Interviewer: The target is a bacterial HypC/HybG/HupF family hydrogenase formation chaperone: MCLAVPYRIISKDKNKAIADVFGVKKEIDIRIIEDVKIDEYVLVHAGFAIQRVSQEEAKETLELLTELCENVE

The starting nanobody, numbered sequentially along its chain, is: QVKLEESGGGLVQAGRSLRLSCAASEHFSNFLLIGWFRQAPGKERESVAVIIIDDDYISYADSVKGRFTISRDNAKKTLYLQMNSLKPEDTAVYYCAALPEDDPDGFSWGQGTQVTVSS

The predicted pose of the binder on its target:
């Protein structure tokens, strides 16, 4: 199983949002985190946004994930 | 409607431990998730620890990893939060919350229990 992947929020509607990572878009549930905003980054598991992360932390995690996924193939 | 009732809060010295309990009115299999949230004065409410019921996935806030442990007893319909190595920064009202599987707008919250950590 991959680590929880940080996604950027690009649009939202009520309890759902469209989030993006590396150009891949996914619909996620945003009910755990109060008032998630456009352009924030979140960790996702089982279709839920489970934690808000800073821009800096998201960038670092995405760089690490890119390195790890390249090495595992 | 789901009812949630927290207990176990109080005043405690830094470095000590507390255990919170949350009694639910329904079996946990009726929920998509259940967890602990907290709100310090003047700050937004934040998740502390959550369990996604379907696969028993547990997520902790970075600030509590290694110190707090979430657990549950399905037979007793009770959720727990063991809080070790408490810091003044952990001072907040702690809420138990559940998301019922059959109600997409239905996050249910307890009344909250105050935890105060003195230095």
């Amino acid at each position: 199983m991959c680590l929880a992947v940080p996604y950027r929020i690009i649009s939202k509607d009520k309890n759902k949002a469209i989030a993006d990572v590396f150009g891949v878009k996914k619909e996620i549930d945003i009910r755990i985190i109060e008032d998630v905003k456009i352009d924030e980054y979140v960790l996702v598991h089982a279709g839920f946004a489970i934690q808000r992360v800073s821009q800096e932390e998201a960038k670092e995690t995405l760089e690490l994930l890119t390195e790890l996924c390249e090495n595992v193939e | 409607q789901v009812k949630l009732e927290e207990s176990g809060g109080g005043l405690v010295q830094a470095g000590r431990s507390l255990r919170l309990s949350c009694a639910a009115s329904e079996h946990f299999s009726n929920f998509l998730l259940i967890g602990w949230f907290r709100q310090a004065p003047g700050k937004e409410r934040e998740s502390v620890a959550v369990i996604i019921i379907d696969d028993d996935y547990i997520s902790y806030a970075d600030s509590v990893k290694g110190r707090f442990t979430i657990s549950r007893d399905n037979a007793k319909k009770t959720l727990y939060l063991q809080m070790n190595s408490l810091k003044p920064e952990d001072t907040a009202v702690y809420y138990c919350a559940a998301l019922p599987e059959d109600d997409p707008d239905g996050f249910s919250w307890g009344q909250g229990t105050q935890v105060t950590v003195s230095s």

Every structure and binding effect here is predicted by computation rather than measured.

What do L32I and D103Y do in the first trial?

Designer: They leave predicted stability about the same, so the starting design remains the baseline. Binder position 32 in CDR1 changes its branching, and position 103 in CDR3 trades an acid for an aromatic ring. Neither design can be placed reliably on the target, so contacts offer no explanation.

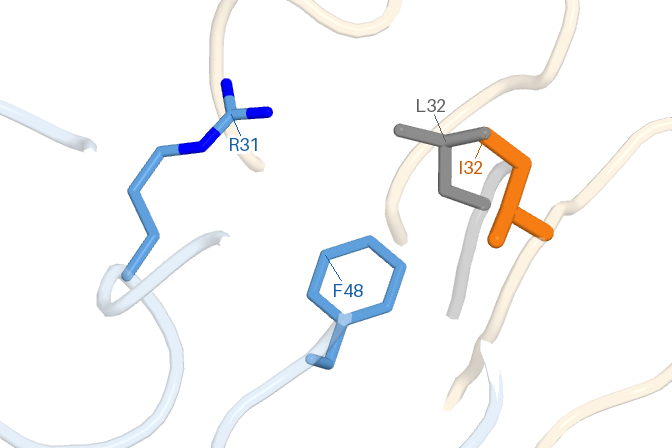
L32I is shown with target Arg31 and Phe48, with the old side chain gray, the new one orange and target residues blue. Throughout, dashed lines are the polar contacts of just the one model drawn; the description keeps to bonds found in a majority of the models.

Interviewer: What about Y57W with D105G?

Designer: The calculation has no real preference, and the baseline stays. The binder gets a larger ring in CDR2 and a flexible glycine in CDR3, but its position on the target is still uncertain.

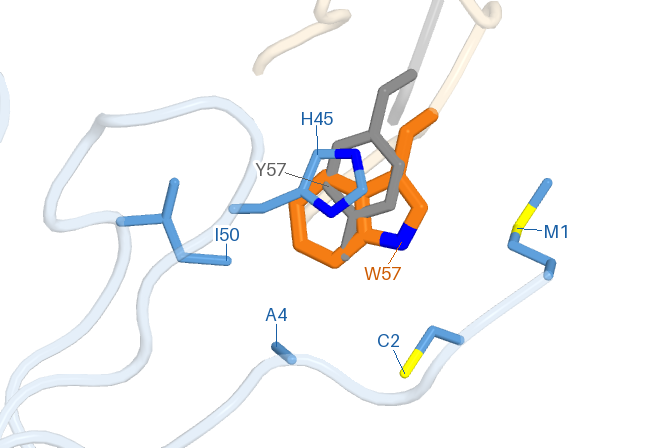
Y57W is shown with target Met1, Cys2, Ala4, His45 and Ile50.

Interviewer: And Y57K with D105Y, at the same positions?

Designer: That pair is disfavored by the calculation and dropped. A flexible, positive side chain replaces the CDR2 ring, and a ring replaces the CDR3 acid. Without a dependable model of either complex, the cause is unclear.

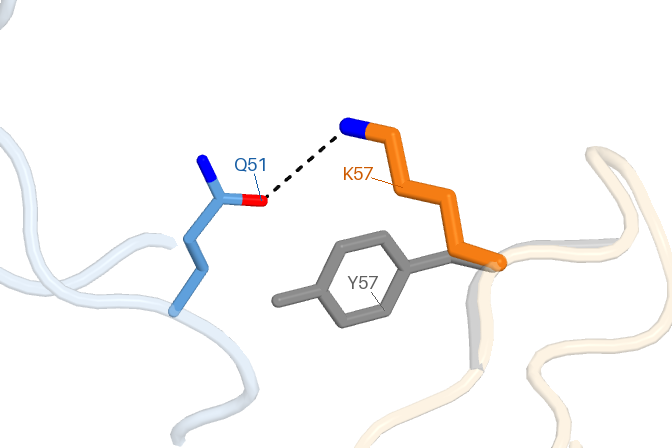
Y57K is shown with target Gln51, with the old binder laid onto the new pose.

Interviewer: How does F107P fare?

Designer: It is predicted to stabilize the complex and becomes the baseline. The binder now has a credible placement, with its CDR3 Pro107 resting against target Arg31. Proline restricts the backbone, so it may hold the loop in a suitable shape while its ring meets the hydrocarbon part of the arginine.

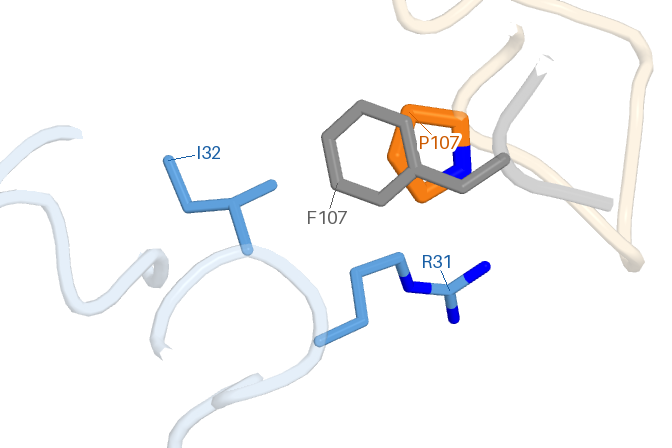
F107P is shown with target Arg31 and Ile32.

Interviewer: What happens with N30S?

Designer: Predicted stability hardly moves, and the substitution is not kept. Neither asparagine nor serine at this CDR1 position makes lasting contact with the target, which probably explains the indifference.

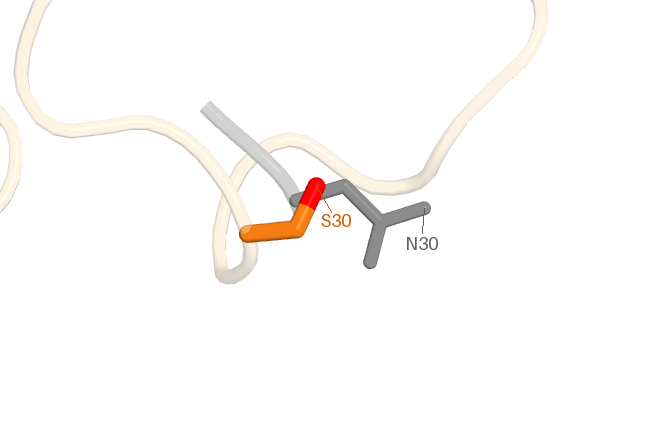
N30S is shown, with no target residue close enough to draw.

Interviewer: And V50W?

Designer: It is strongly disfavored by the calculation, so valine stays. Binder Val50 in CDR2 only grazes target Ile50, and with tryptophan the binder no longer settles into a reliable position. A light contact need not mean spare room: the bulky indole may crowd the interface or the binder's own neighboring residues.

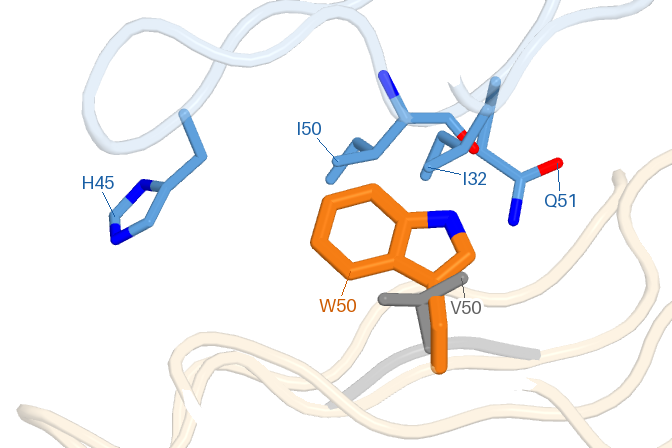
V50W is shown with target Ile32, His45, Ile50 and Gln51, with the variant laid onto the earlier design's pose.

Interviewer: What comes of L32I together with Y57F?

Designer: The pair is favored by the calculation, and both enter the baseline. Binder residue 32 lies against target Phe48 as either leucine or isoleucine. Binder Phe57 keeps the tyrosine's contacts with target His45 and Ile50 and adds target Ala4. Losing the hydroxyl may suit this largely nonpolar patch, although the trial does not separate the two substitutions.

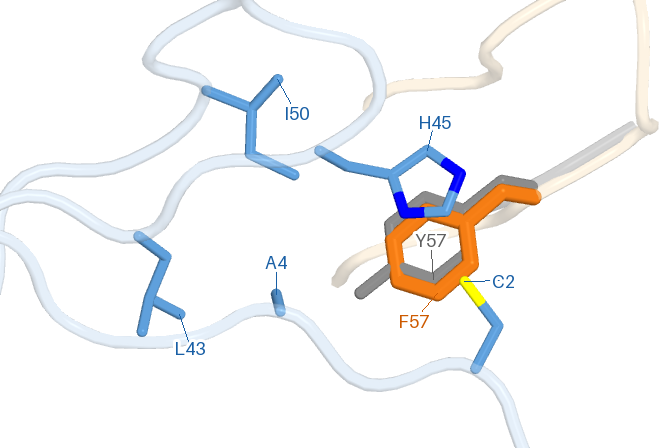
Y57F is shown with target Cys2, Ala4, Leu43, His45 and Ile50.

Interviewer: How about L33S and L99Y?

Designer: They are predicted to destabilize the complex greatly and are discarded. In the baseline, binder Leu33 in CDR1 meets target Ile32 and Phe48, while binder Leu99 in CDR3 meets target Arg31 and Phe48. The variant has no trustworthy placement. Serine may remove useful hydrophobic surface, tyrosine may fit poorly into a leucine's space, or both.

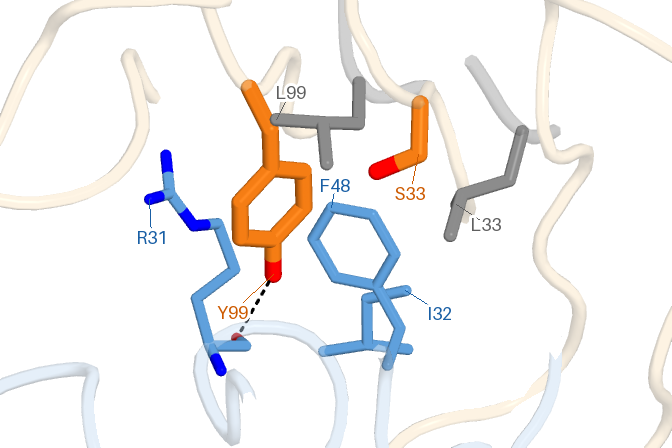
L99Y and L33S are shown with target Arg31, Ile32 and Phe48.

Interviewer: What does P104E do?

Designer: It is about neutral in the calculation, so the baseline is unchanged. Binder Pro104 in CDR3 brushes target Asn15 and Arg31, and glutamate brushes only Arg31. Despite the opposite charges, no salt bridge appears, which suggests a peripheral position.

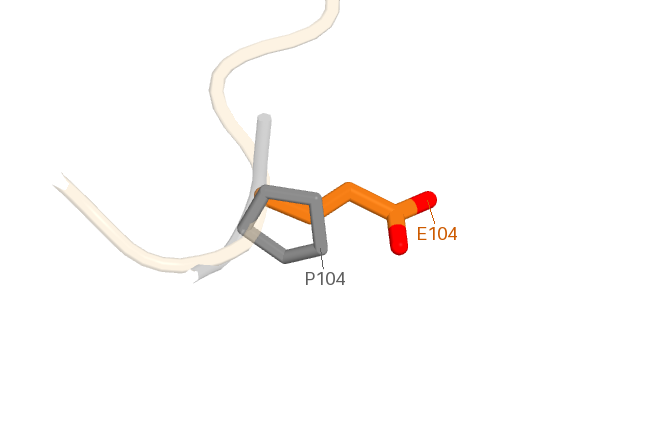
P104E is shown, with no target residue near enough to draw.

Interviewer: And D55L with S59T?

Designer: The calculation strongly disfavors them, and neither is kept. In CDR2, binder Asp55 hydrogen-bonds to target His45, while binder Ser59 touches target Ile50 and hydrogen-bonds to target Gln51. After the substitutions, the binding arrangement becomes uncertain. Leucine's side chain cannot hydrogen-bond, and threonine keeps a hydroxyl but adds a methyl that could crowd it. Either might be responsible.

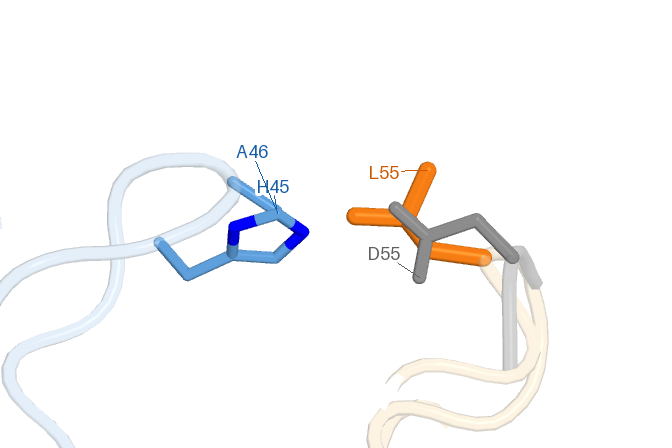
D55L is shown with target His45 and Ala46, with the variant laid onto the earlier design's pose.

Interviewer: What is the result of L33Q and F57Y?

Designer: They are predicted to destabilize the complex, so the baseline holds. Binder Gln33 still touches target Ile32 but loses Phe48. Binder Tyr57 keeps target His45 and picks up Leu3, while giving up Ala4 and Ile50. Both substitutions bring polar groups to nonpolar surfaces, a plausible cost. Contacts also shift elsewhere: binder Arg45 gains a salt bridge to target Glu34, for instance, while binder Glu44 loses its bridge to target Lys37.

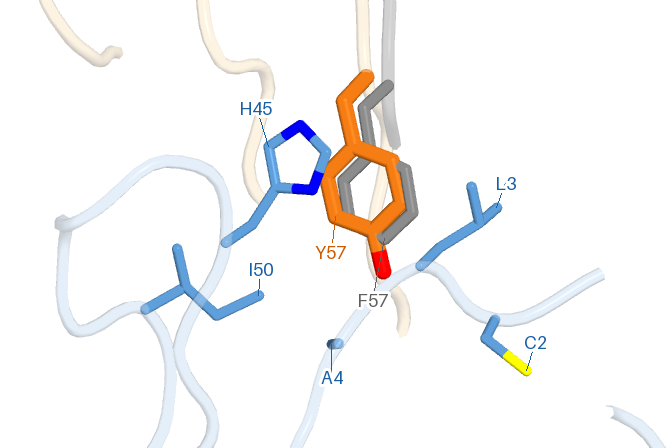
F57Y is shown with target Cys2, Leu3, Ala4, His45 and Ile50.

Interviewer: What if F57Y comes with G106F instead?

Designer: That combination is heavily disfavored by the calculation and set aside. Binder Gly106 in CDR3 lightly touches target Arg31 in the baseline, whereas the variant cannot be positioned with confidence. A large ring there might obstruct the target or reshape the loop, but the hydroxyl restored at binder position 57 may also contribute.

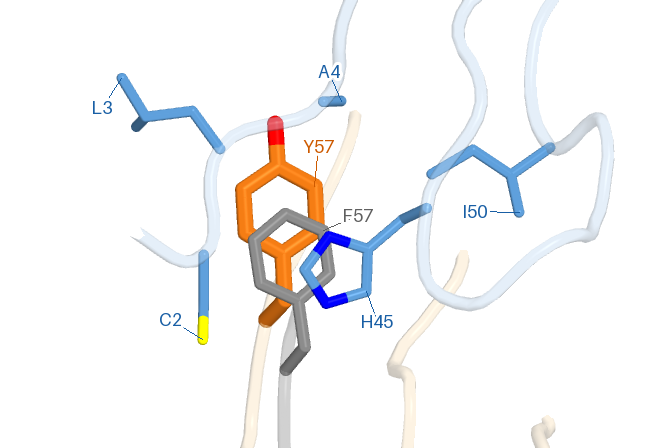
F57Y is shown for this variant with target Cys2, Leu3, Ala4, His45 and Ile50.

Interviewer: How do I52F, P104E and G106S fare together?

Designer: They are predicted to stabilize the complex greatly, and all three join the baseline. In CDR2, binder Ile52 contacts only target His45, while Phe52 also reaches Phe48 and Ile50. In CDR3, binder Glu104 skims target Asn15, and binder Ser106 has no persistent target contact.

Elsewhere, binder Val50 now sits firmly against target Ile50, and binder Pro100 and Asp102 gain backbone hydrogen bonds to target Arg31. Binder Leu33 loses target Phe48, and binder Glu44 leaves both its salt bridge with target Lys37 and the like charge of target Asp35.

The new ring plausibly covers the hydrophobic patch better. Still, although P104E alone is neutral on the previous baseline, nothing separates I52F from G106S, and a change in CDR3 shape could matter too.

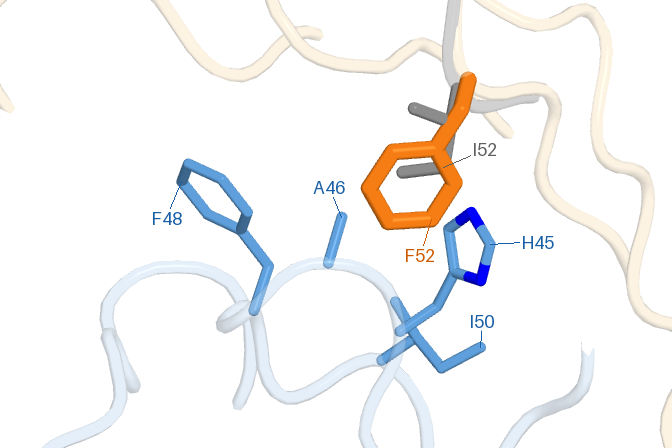
I52F is shown with target His45, Ala46, Phe48 and Ile50.

Interviewer: What about V50I, D55N and E104L?

Designer: The calculation disfavors them strongly, and the baseline stays. Binder residue 50 still meets target Ile50, binder Asn55 still hydrogen-bonds to target His45, and binder Leu104 gains a backbone hydrogen bond to target Arg31. Among the surrounding shifts, binder Ser47, Phe57 and Pro100 lose contacts with target Gln51, Ala4 and Arg31, respectively, while binder Phe52 gains target Ala46. These mixed changes do not readily explain so large a penalty.

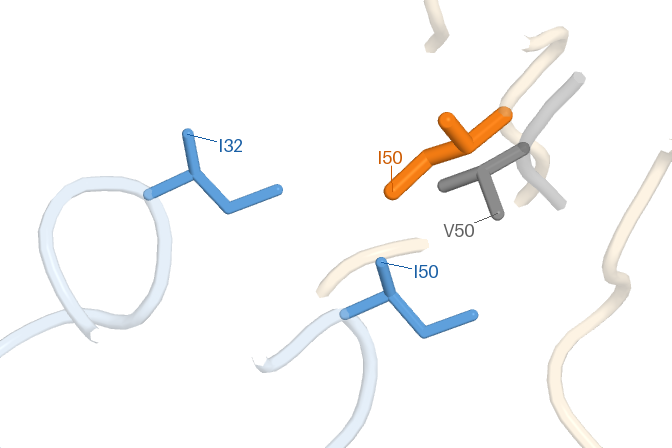
V50I is shown with target Ile32 and Ile50.

Interviewer: What does L99S do?

Designer: It is predicted to destabilize the complex severely, so leucine is retained. Binder Leu99 nestles against target Arg31, Ile32 and Phe48, and serine replaces all that with a hydrogen bond to Arg31. Binder Leu33 regains target Phe48, but binder Ser47, Val50 and Phe57 lose packing with target Gln51, Ile50 and Leu3, respectively. Because this substitution comes alone, the effect traces to position 99, where a hydrogen bond apparently cannot make up for lost hydrophobic bulk.

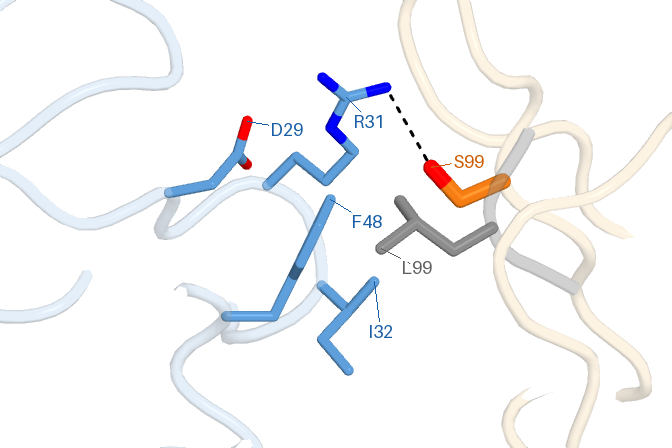
L99S is shown with target Asp29, Arg31, Ile32 and Phe48.

Interviewer: And N30S, D56G and D105E?

Designer: Predicted stability is essentially unchanged, and none is carried forward. Binder positions 30 in CDR1 and 56 in CDR2 have no consistent target contact before or after. Binder residue 105 keeps its backbone hydrogen bond to target Arg31, an interaction that probably depends little on the length of the acidic side chain.

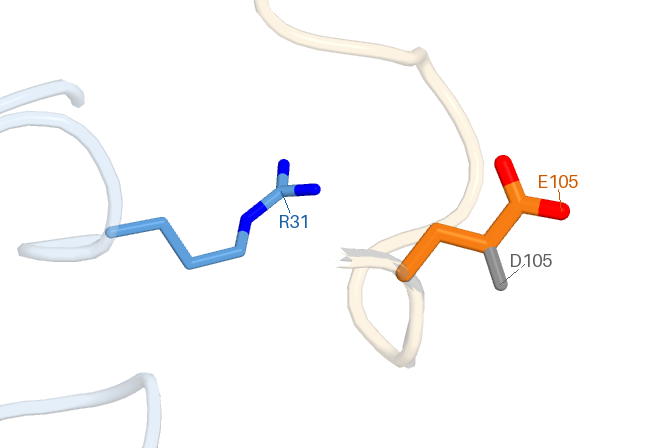
D105E is shown with target Arg31.

Interviewer: Which design comes out best overall?

Designer: It is the one carrying L32I, I52F, Y57F, P104E, G106S and F107P. The calculation strongly favors it over the start and models its interface with confidence. Its sequence is: QVKLEESGGGLVQAGRSLRLSCAASEHFSNFILIGWFRQAPGKERESVAVIFIDDDFISYADSVKGRFTISRDNAKKTLYLQMNSLKPEDTAVYYCAALPEDDEDSPSWGQGTQVTVSS

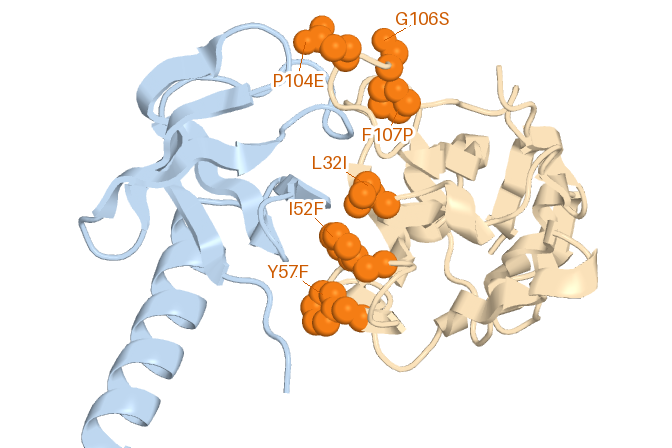
The final complex is shown with the target pale blue, the binder pale orange and the side chains that differ from the start as orange spheres.

Interviewer: What does this target want from a binder?

Designer: The predictions favor nonpolar cover for target Ile32, Phe48 and Ile50. Binder Ile32, Leu33, Val50 and Leu99 supply aliphatic side chains, joined by framework Phe37, and the clearest evidence is for Leu99. The favored designs also put phenylalanine at binder positions 52 and 57, both against target His45, with Phe57 extending to target Cys2, Leu3 and Ala4. Each of those rings is tested only alongside other substitutions.

In CDR3, the predictions favor proline at 107, against target Arg31 and Ile32, with binder Pro100, Asp102 and Asp105 making backbone hydrogen bonds to Arg31. Polar partners complete the modelled interface. Binder Asp55 hydrogen-bonds to target His45, and binder Ser47 to the backbone of target Ile50. Binder Glu44, Arg45 and Asp103 form salt bridges with target Arg52, Glu34 and Lys16, respectively, though no trial isolates their value.

The predictions argue against tryptophan at binder position 50 and serine at 99. More tentatively, since the substitutions come in groups, they discourage added polarity at 33 and 57, leucine at 55, and large rings at 99 and 106.